# An antibody Fv against a DUF2188 protein

Our target is a DUF2188 domain-containing protein from Comamonadaceae. The site takes in a helix, neighbouring strands and a loop carrying two aspartates.

Here is the target: MITKPSWTQETLEQTPWAKEFKKEAPVSYATAIRYALEDRLEVIIEHTTETGEPQWVVRVLDDPSFWMDAVPTKAAAVQLSREMGWKIV

And here is the starting Fv: VH: QVQLQQSGPRLVRPSQTLSLTCAISGDSSSSSLYLLSWIRQSPSRGLEWLGRTLWYDGSSNKYAVSVESRITVNPDTSRNQFTLQLNSVTPEDTALYYCARIDVSTDSGKYFEYWGQGTLVTVSS VL: QSALTQPASVSGSPGQSITISCTGTSSDIGGFNSVHWYQQHPDKAPKVLLYEVSKRPSGVSSRFSGSKSGNTASLTISGLQAEDQADYHCQSEDPRAGRVFGGGTKLTVL

Computed backbone of the complex, before any changes:
């Protein structure tokens, strides 16, 4: 049912996620793209209040200080991870 | 207090498999996400991360490109230990080998917090 | 060679400040704050000194500080003491290579 996208850098950069990431965090964008191009990127989904409002962050397992995204609900974090092909651990 | 205790042979012949074990004691938290790593150190290369396994998912492994064709790291949660196997060794694999652990479930757990004592492995005829 | 570039050696006199550099790329040091420093005395395993560029674990002296600019992280040791004579290693993360280390810097206290 869930299939892993076969990203190239060009196709990945056209996603809504990549466009929003580049807009909001241009310094970290190249690193985010490199993570998203990994064949088996593993992520942790966690609740946080660090930004003043409750959010759910998608953190890289092997680099947990790096957030791939922060979204309002756990369901949205799970949906994003599935659409992007990230393995939730 | 968490301790990592290494064991394994100190002398290995070229073309053989280097096998090391790291036993973990002093930690009772089973809900934490642990990355269990092997790192080696030599005068010519300094510290070199070799790879890691995820404590509760032995199929979740990542290896350094330089060794990925020859390395296996396996957790053994029933024995509170994990292992390194490095196949087809050459003298270039002579190094001081460390096991190390990161607990990624903590706010401060982004670095190698606990290290084994080190095992000097010589690859020689 | 090491993925991150450090000077091979640095020296200073007691009481002085010294700085050790660690240079990587935009995909590791430059792209995020996942930079850690380890101190290693002879015949001992490395011990974390700083994490996430500038954070100090409990028990680490405030004489140790860290910073980052572009693709270069820096460790500064102020008020140099004889006990600071050791090897210093920087570490970062790289999406493809995994965890990467510098080649190490030997600090000599004169």
């Amino acid at each position: 049912m869930i299939t892993k996208p076969s990203w190239t850098q060009e196709t990945l950069e056209q996603t809504p996620w990549a466009k929003e990431f580049k807009k909001e965090a241009p310094v970290s964008y190249a690193t985010a793209i490199r993570y998203a191009l990994e064949d088996r990127l593993e992520v942790i989904i966690e609740h946080t209040t660090e930004t003043g409002e409750p959010q759910w962050v998608v953190r890289v397992l092997d680099d947990p200080s790096f957030w791939m995204d922060a979204v309002p609900t756990k369901a949205a974090a799970v949906q994003l991870s599935r659409e992007m092909g990230w393995k939730i651990v | 207090q968490v301790q990592l205790q290494q064991s394994g042979p100190r002398l290995v012949r070229p073309s053989q498999t280097l096998s090391l074990t790291c036993a973990i004691s002093g930690d009772s938290s089973s809900s934490s996400l642990y990355l269990l790593s092997w790192i080696r150190q030599s005068p010519s290369r300094g510290l070199e991360w070799l790879g890691r396994t995820l404590w509760y998912d032995g199929s979740s492994n990542k290896y350094a490109v330089s060794v990925e064709s020859r390395i296996t790291v396996n957790p053994d949660t029933s024995r509170n230990q994990f292992t390194l196997q490095l196949n087809s060794v050459t003298p270039e694999d002579t190094a001081l080998y460390y096991c190390a652990r990161i607990d990624v479930s903590t706010d401060s757990g982004k670095y190698f917090e606990y290290w084994g004592q080190g095992t000097l492995v010589t690859v020689s005829s | 060679q090491s993925a991150l570039t450090q000077p091979a050696s640095v020296s200073g006199s007691p009481g002085q400040s010294i700085t050790i550099s660690c240079t990587g790329t935009s995909s590791d040091i430059g792209g995020f704050n996942s930079v850690h420093w380890y101190q290693q005395h002879p015949d001992k395993a490395p011990k974390v000194l700083l994490y996430e560029v500038s954070k100090r674990p409990s028990g680490v002296s405030s004489r140790f500080s860290g910073s980052k600019s572009g693709n270069t992280a820096s460790l500064t040791i102020s008020g140099l003491q004889a006990e600071d004579q050791a090897d210093y290693h920087c570490q970062s993360e790289d999406p493809r290579a995994g965890r990467v280390f510098g080649g190490g810097t030997k600090l000599t206290v004169l």

Nothing here was measured: both structures and outcomes come from computational prediction. Numbering runs sequentially along each chain, without an antibody scheme. I label antibody residues heavy or light, and each round is built on the current lead and compared with it.

## The heavy-chain loops and CDR-L3

In round one, the heavy leucine 54 to isoleucine variant is predicted to lose affinity. The leucine rests against target Leu61 and Val89, whereas the variant cannot be placed reliably. The two side chains are equally large, so shape may matter here.

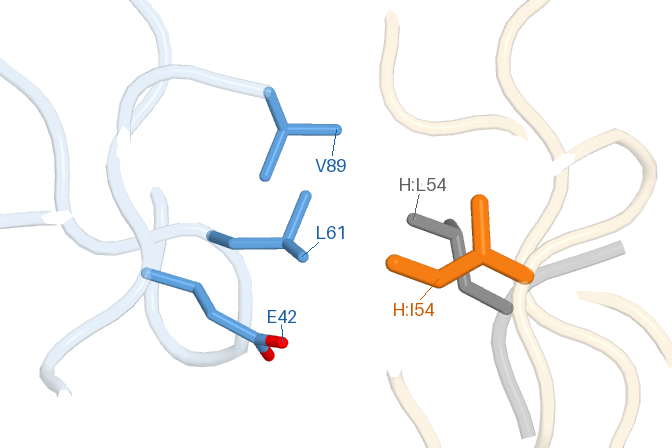
Heavy leucine 54 to isoleucine, with the old side chain gray, the new one orange, and target Glu42, Leu61 and Val89 blue. These views use one predicted model apiece and draw its polar contacts as dashes; the text follows the consensus of the predictions, so the two can differ.

Round two, heavy arginine 52 to asparagine: a far worse binder, by prediction. The arginine forms salt bridges with target Glu42 and Asp62. A short, neutral amide cannot replace those, which probably explains why no dependable binding mode emerges.

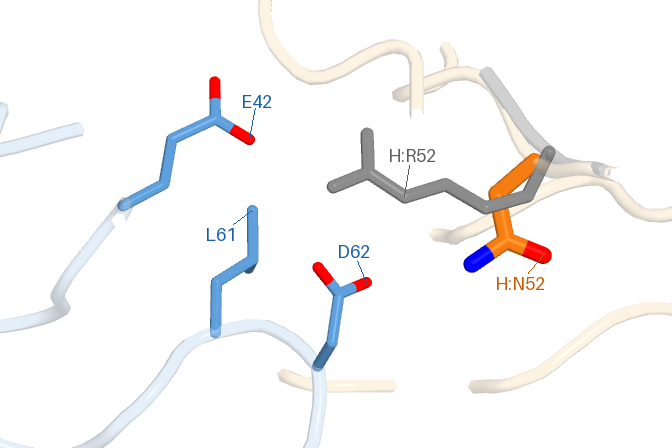
Heavy arginine 52 to asparagine, overlaid on the earlier pose, with target Glu42, Leu61 and Asp62.

Round three pairs heavy aspartate 57 to tryptophan with light proline 95 to tryptophan, and the computation places it far below the current lead. The aspartate makes a salt bridge with target Lys87, and the proline sits against target Arg34 and Tyr35. Where the tryptophans go is uncertain; lost charge or added bulk could be responsible.

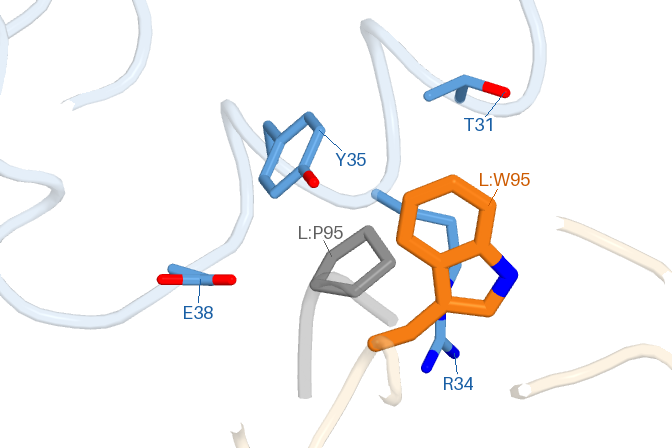
Light proline 95 to tryptophan, with target Thr31, Arg34, Tyr35 and Glu38.

In round four, the heavy leucine 35 to valine variant shows much poorer predicted binding. The leucine meets target Leu61. Valine is one carbon shorter and may not reach, though the variant's structure is too uncertain to tell.

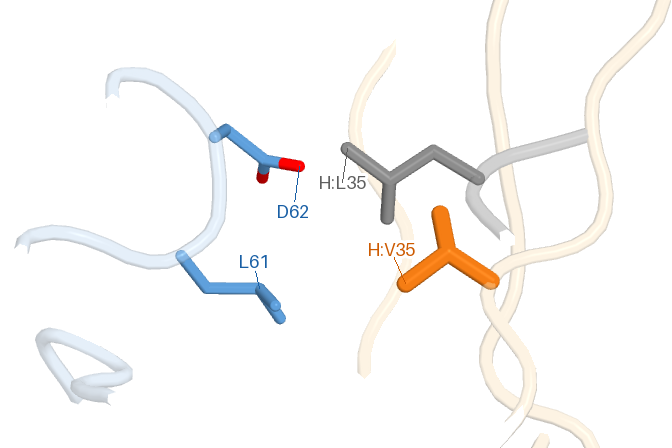
Heavy leucine 35 to valine, with target Leu61 and Asp62.

In round five, with heavy aspartate 57 to asparagine and light arginine 99 to serine, modelled binding appears greatly diminished. The aspartate's bridge to target Lys87 and the arginine's hydrogen bond to the backbone of target Asp62 are both at stake. With two mutations and no trustworthy arrangement, we cannot divide the blame. The starting design remains the current lead.

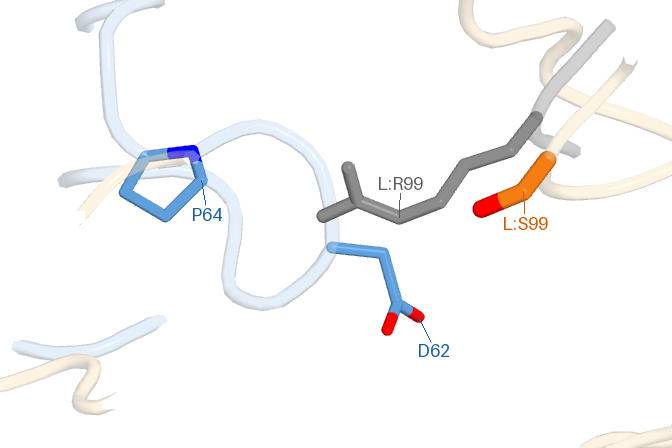
Light arginine 99 to serine, with target Asp62 and Pro64.

## Around the target's aspartate loop

In round six, the binder with light phenylalanine 32 to threonine is expected to bind more avidly than the current lead. The phenylalanine lies against target Asp63 and Phe66; threonine instead hydrogen-bonds to that aspartate. A hydroxyl plausibly suits a carboxylate better than a nonpolar ring does. Nearby, light Ser26 gains a backbone hydrogen bond with target Arg34, and light Gly31 switches its own from target Ser28 to Thr31. We carry this mutation forward.

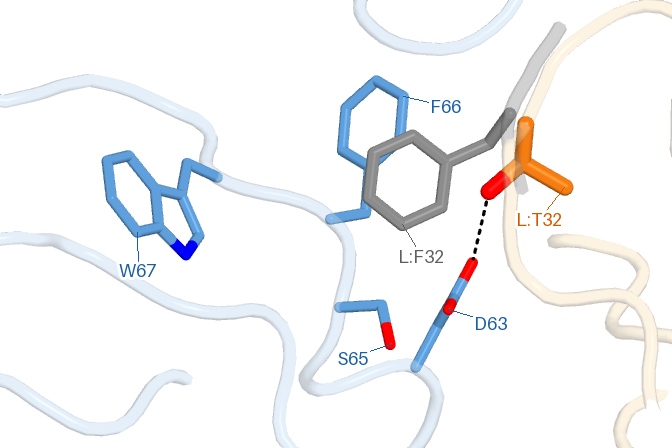
Light phenylalanine 32 to threonine, with target Asp63, Ser65, Phe66 and Trp67.

Round seven's variant, heavy leucine 54 to asparagine plus light threonine 32 to serine, loses a great deal of predicted affinity. In the current lead, the leucine touches target Val89 and the threonine bonds to target Asp63. The new contacts are unresolved. Serine keeps a hydroxyl, so I suspect the loss of the leucine, but this pair cannot establish that.

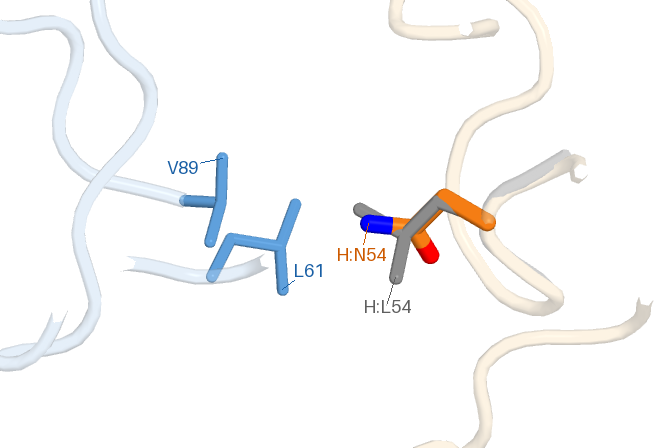
Heavy leucine 54 to asparagine, overlaid on the earlier pose, with target Leu61 and Val89.

Round eight, light arginine 99 to asparagine: essentially no change in predicted binding. The bond to the backbone of target Asp62 goes, and asparagine finds no lasting partner. Heavy Val104 also leaves target Pro64, and light Glu52 releases target Ser65. These contacts seem dispensable here, which hints that heavy Asp57 mattered more in round five.

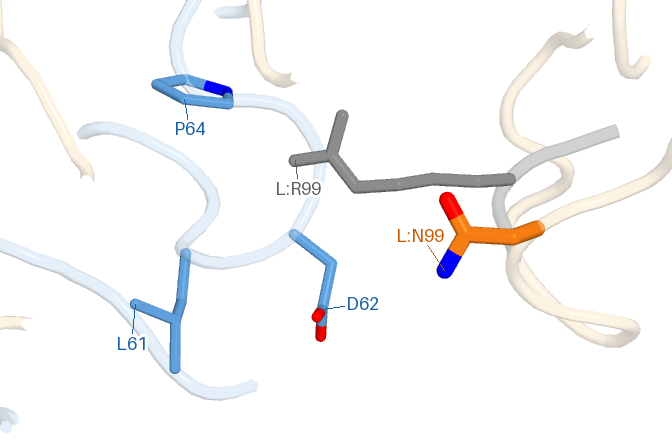
Light arginine 99 to asparagine, with target Leu61, Asp62 and Pro64.

Round nine combines heavy serine 59 to aspartate with light serine 34 to asparagine, and prediction puts it about level with the current lead. Heavy position 59 goes from grazing target Lys87 to making backbone hydrogen bonds with target Arg40 and Lys87. Light position 34 trades its hydrogen bond to target Asp63 for simple contact, and light Glu52 loses its bond to target Ser65. Gains and losses may cancel.

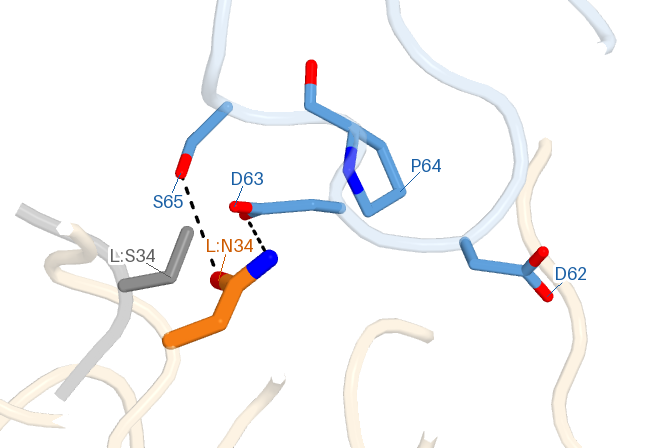
Light serine 34 to asparagine, with target Asp62, Asp63, Pro64 and Ser65.

In round ten, light serine 34 to asparagine alone shows roughly unchanged computed binding. This time asparagine both touches target Asp63 and keeps the hydrogen bond. Heavy Ser59 and Ser60 gain bonds to target Lys87, and light Glu93 meets target Asp62, while light Glu52 again loses its bond. Either small polar residue seems acceptable. The current lead is still round six's.

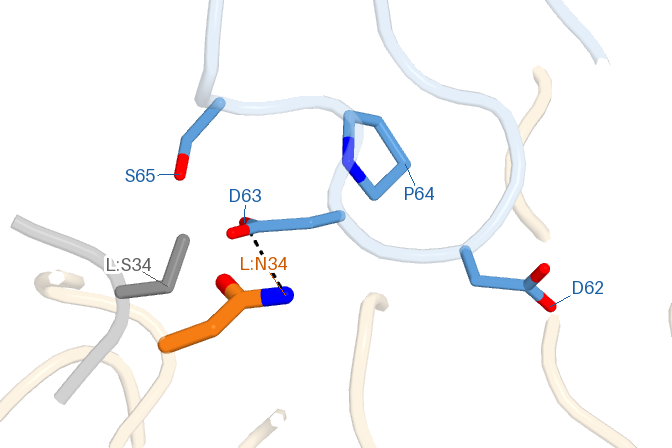
Light serine 34 to asparagine as a single mutation, with target Asp62, Asp63, Pro64 and Ser65.

## The helix and the hydrophobic patch

In round eleven, with light serine 27 to tryptophan, predicted binding appears largely unaffected. Serine touches target Arg34; tryptophan adds packing and a backbone hydrogen bond with target Thr31. Light Gly31 regains its bond to target Ser28, while light Ser26 loses its bond to target Arg34. There seems to be room for a ring beside the helix, but the extra contact brings no clear benefit, and the mutation is not kept.

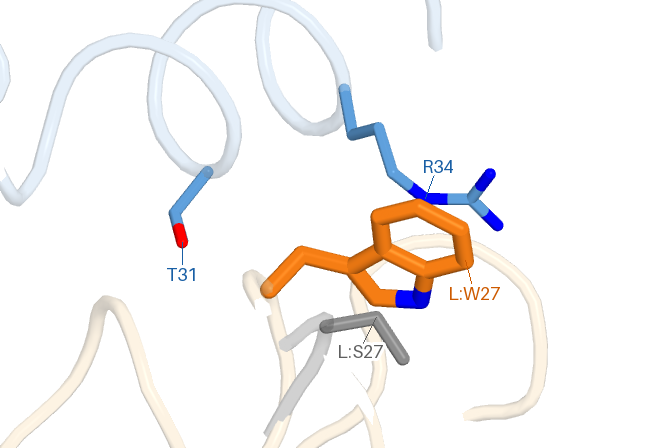
Light serine 27 to tryptophan, with target Thr31 and Arg34.

In round twelve, the binder with heavy serine 60 to tyrosine and heavy valine 104 to glutamate is expected to bind far less avidly than the current lead. The serine hydrogen-bonds to target Glu42. The valine nestles among target Ile44, Leu61 and Pro64, with a backbone bond to target Arg59. The variant has no well-defined placement. A charge on that greasy patch is probably costly, though the tyrosine could also crowd its neighbours.

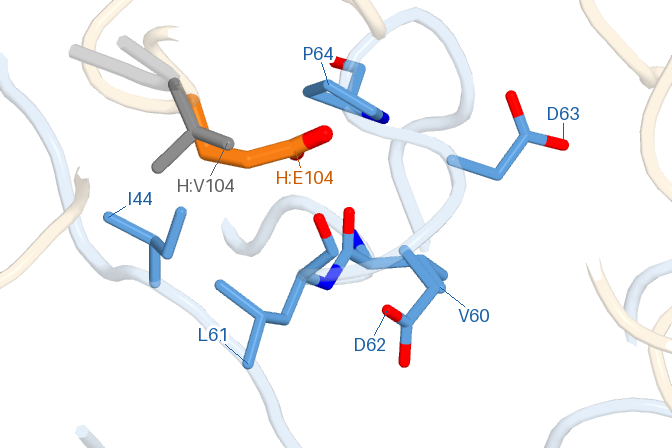
Heavy valine 104 to glutamate, overlaid on the earlier pose, with target residues including Ile44, Leu61 and Pro64.

Round thirteen's variant, heavy valine 104 to glutamine with light serine 27 to asparagine, suffers a large predicted loss of affinity. We cannot say what replaces the valine's packing or the serine's contact with target Arg34. Since light position 27 tolerates tryptophan, the likelier problem is a polar group, even an uncharged one, on the hydrophobic patch.

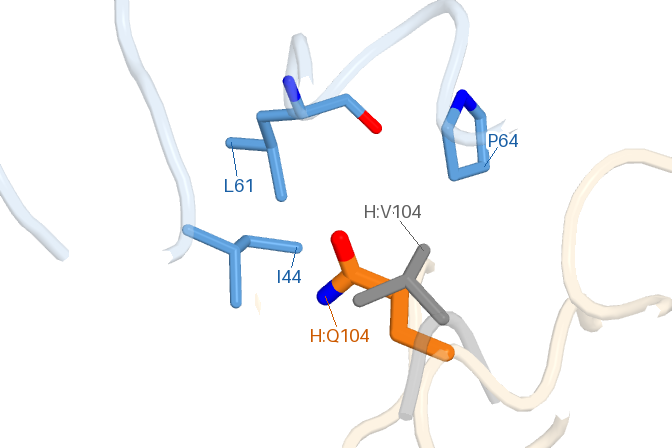
Heavy valine 104 to glutamine, overlaid on the earlier pose, with target Ile44, Leu61 and Pro64.

Round fourteen, heavy leucine 35 to valine, now on the current lead: a far worse binder in the model. Again the leucine contacts target Leu61, and again the variant cannot be positioned with confidence. The repeat supports the idea that reach matters here.

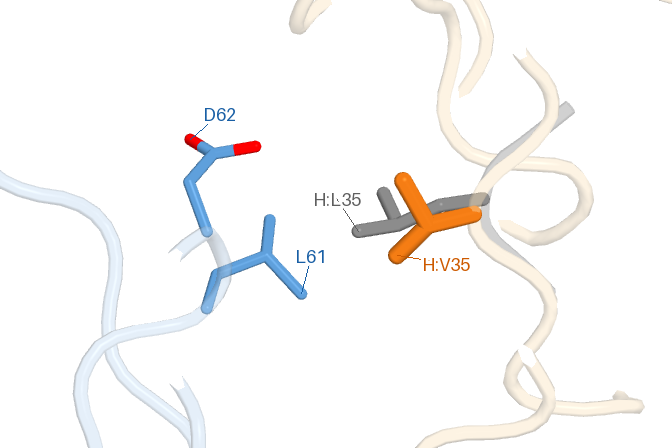
Heavy leucine 35 to valine, overlaid on the earlier pose, with target Leu61 and Asp62.

## Between the helix and the aspartate loop

Round fifteen brings light serine 27 to tyrosine and light glutamate 93 to tyrosine, and the prediction places the pair above the current lead. Light Tyr27 keeps the contact with target Arg34 and adds target Ala30. Light Glu93 sits against target Asp63, acid beside acid; its replacement spans target Tyr35, Asp62 and Asp63. Light Asp94 also gains a salt bridge with target Arg34, and backbone bonds along the helix rearrange. Relief of charge repulsion is a plausible reason, but neither mutation is tested alone. Both go forward.

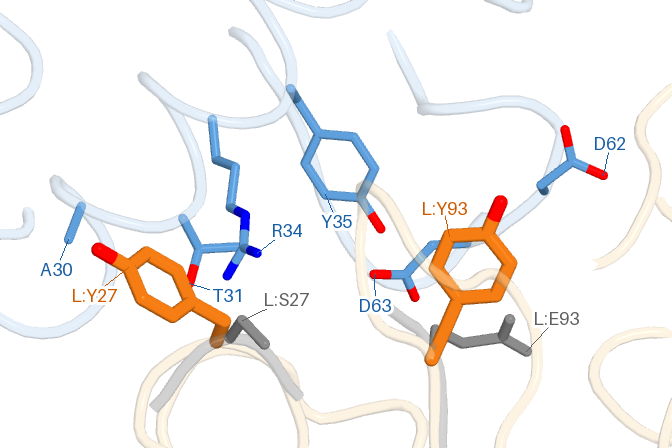
Light glutamate 93 to tyrosine and light serine 27 to tyrosine, with target Ala30, Thr31, Arg34, Tyr35, Asp62 and Asp63.

In round sixteen, the light tyrosine 93 to histidine variant shows better predicted binding. Histidine gives up target Tyr35 but stays against target Asp63, hydrogen-bonding to it and to the backbone of target Asp62. Heavy Lys62 now touches target Asp62, and light Gly31 bonds to target Ser28. Meanwhile, light Thr32 loses its hydrogen bond, and light Asp94 and Arg99 lose salt bridges. The histidine's bonds may outweigh those losses, and it is kept.

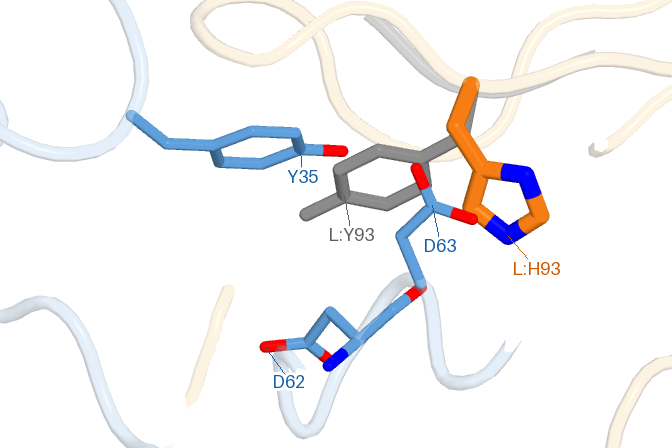
Light tyrosine 93 to histidine, with target Tyr35, Asp62 and Asp63.

## The whole interface

The best design overall carries light Tyr27, Thr32 and His93, and is predicted to bind far better than the start.

Here is its sequence: VH: QVQLQQSGPRLVRPSQTLSLTCAISGDSSSSSLYLLSWIRQSPSRGLEWLGRTLWYDGSSNKYAVSVESRITVNPDTSRNQFTLQLNSVTPEDTALYYCARIDVSTDSGKYFEYWGQGTLVTVSS VL: QSALTQPASVSGSPGQSITISCTGTSYDIGGTNSVHWYQQHPDKAPKVLLYEVSKRPSGVSSRFSGSKSGNTASLTISGLQAEDQADYHCQSHDPRAGRVFGGGTKLTVL

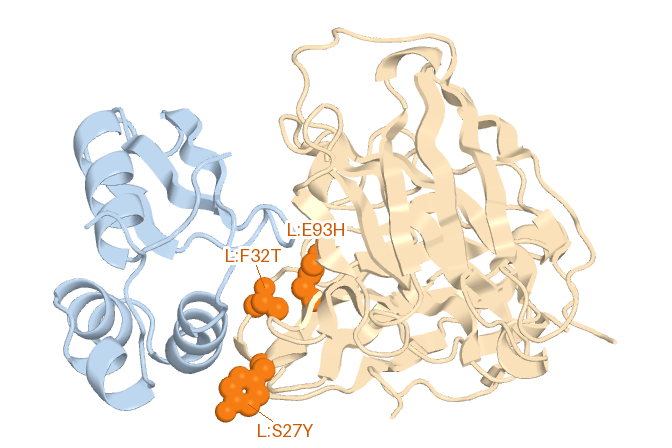
The final complex, with the target pale blue, the binder pale orange, and side chains that differ from the start as orange spheres.

So what does this target want? On the heavy chain, the predictions favor nonpolar side chains over target Ile44, Leu61 and Val89: leucine at heavy 35 and 54, and probably valine at heavy 104. They also favor complementary charges, with heavy Arg52 facing target Glu42 and Asp62 and, less certainly, heavy Asp57 facing target Lys87.

On the light chain, they favor hydrogen-bond donors near target Asp63: histidine at light 93, threonine at light 32, and serine or asparagine at light 34. Light 27 accommodates an aromatic ring against the helix, and light 99 can trade arginine for asparagine.

The predictions argue against shortening or rebranching the heavy-chain leucines and against removing heavy Arg52. On the weaker evidence of paired mutations, they also discourage a polar residue at heavy 104 and an acid at light 93.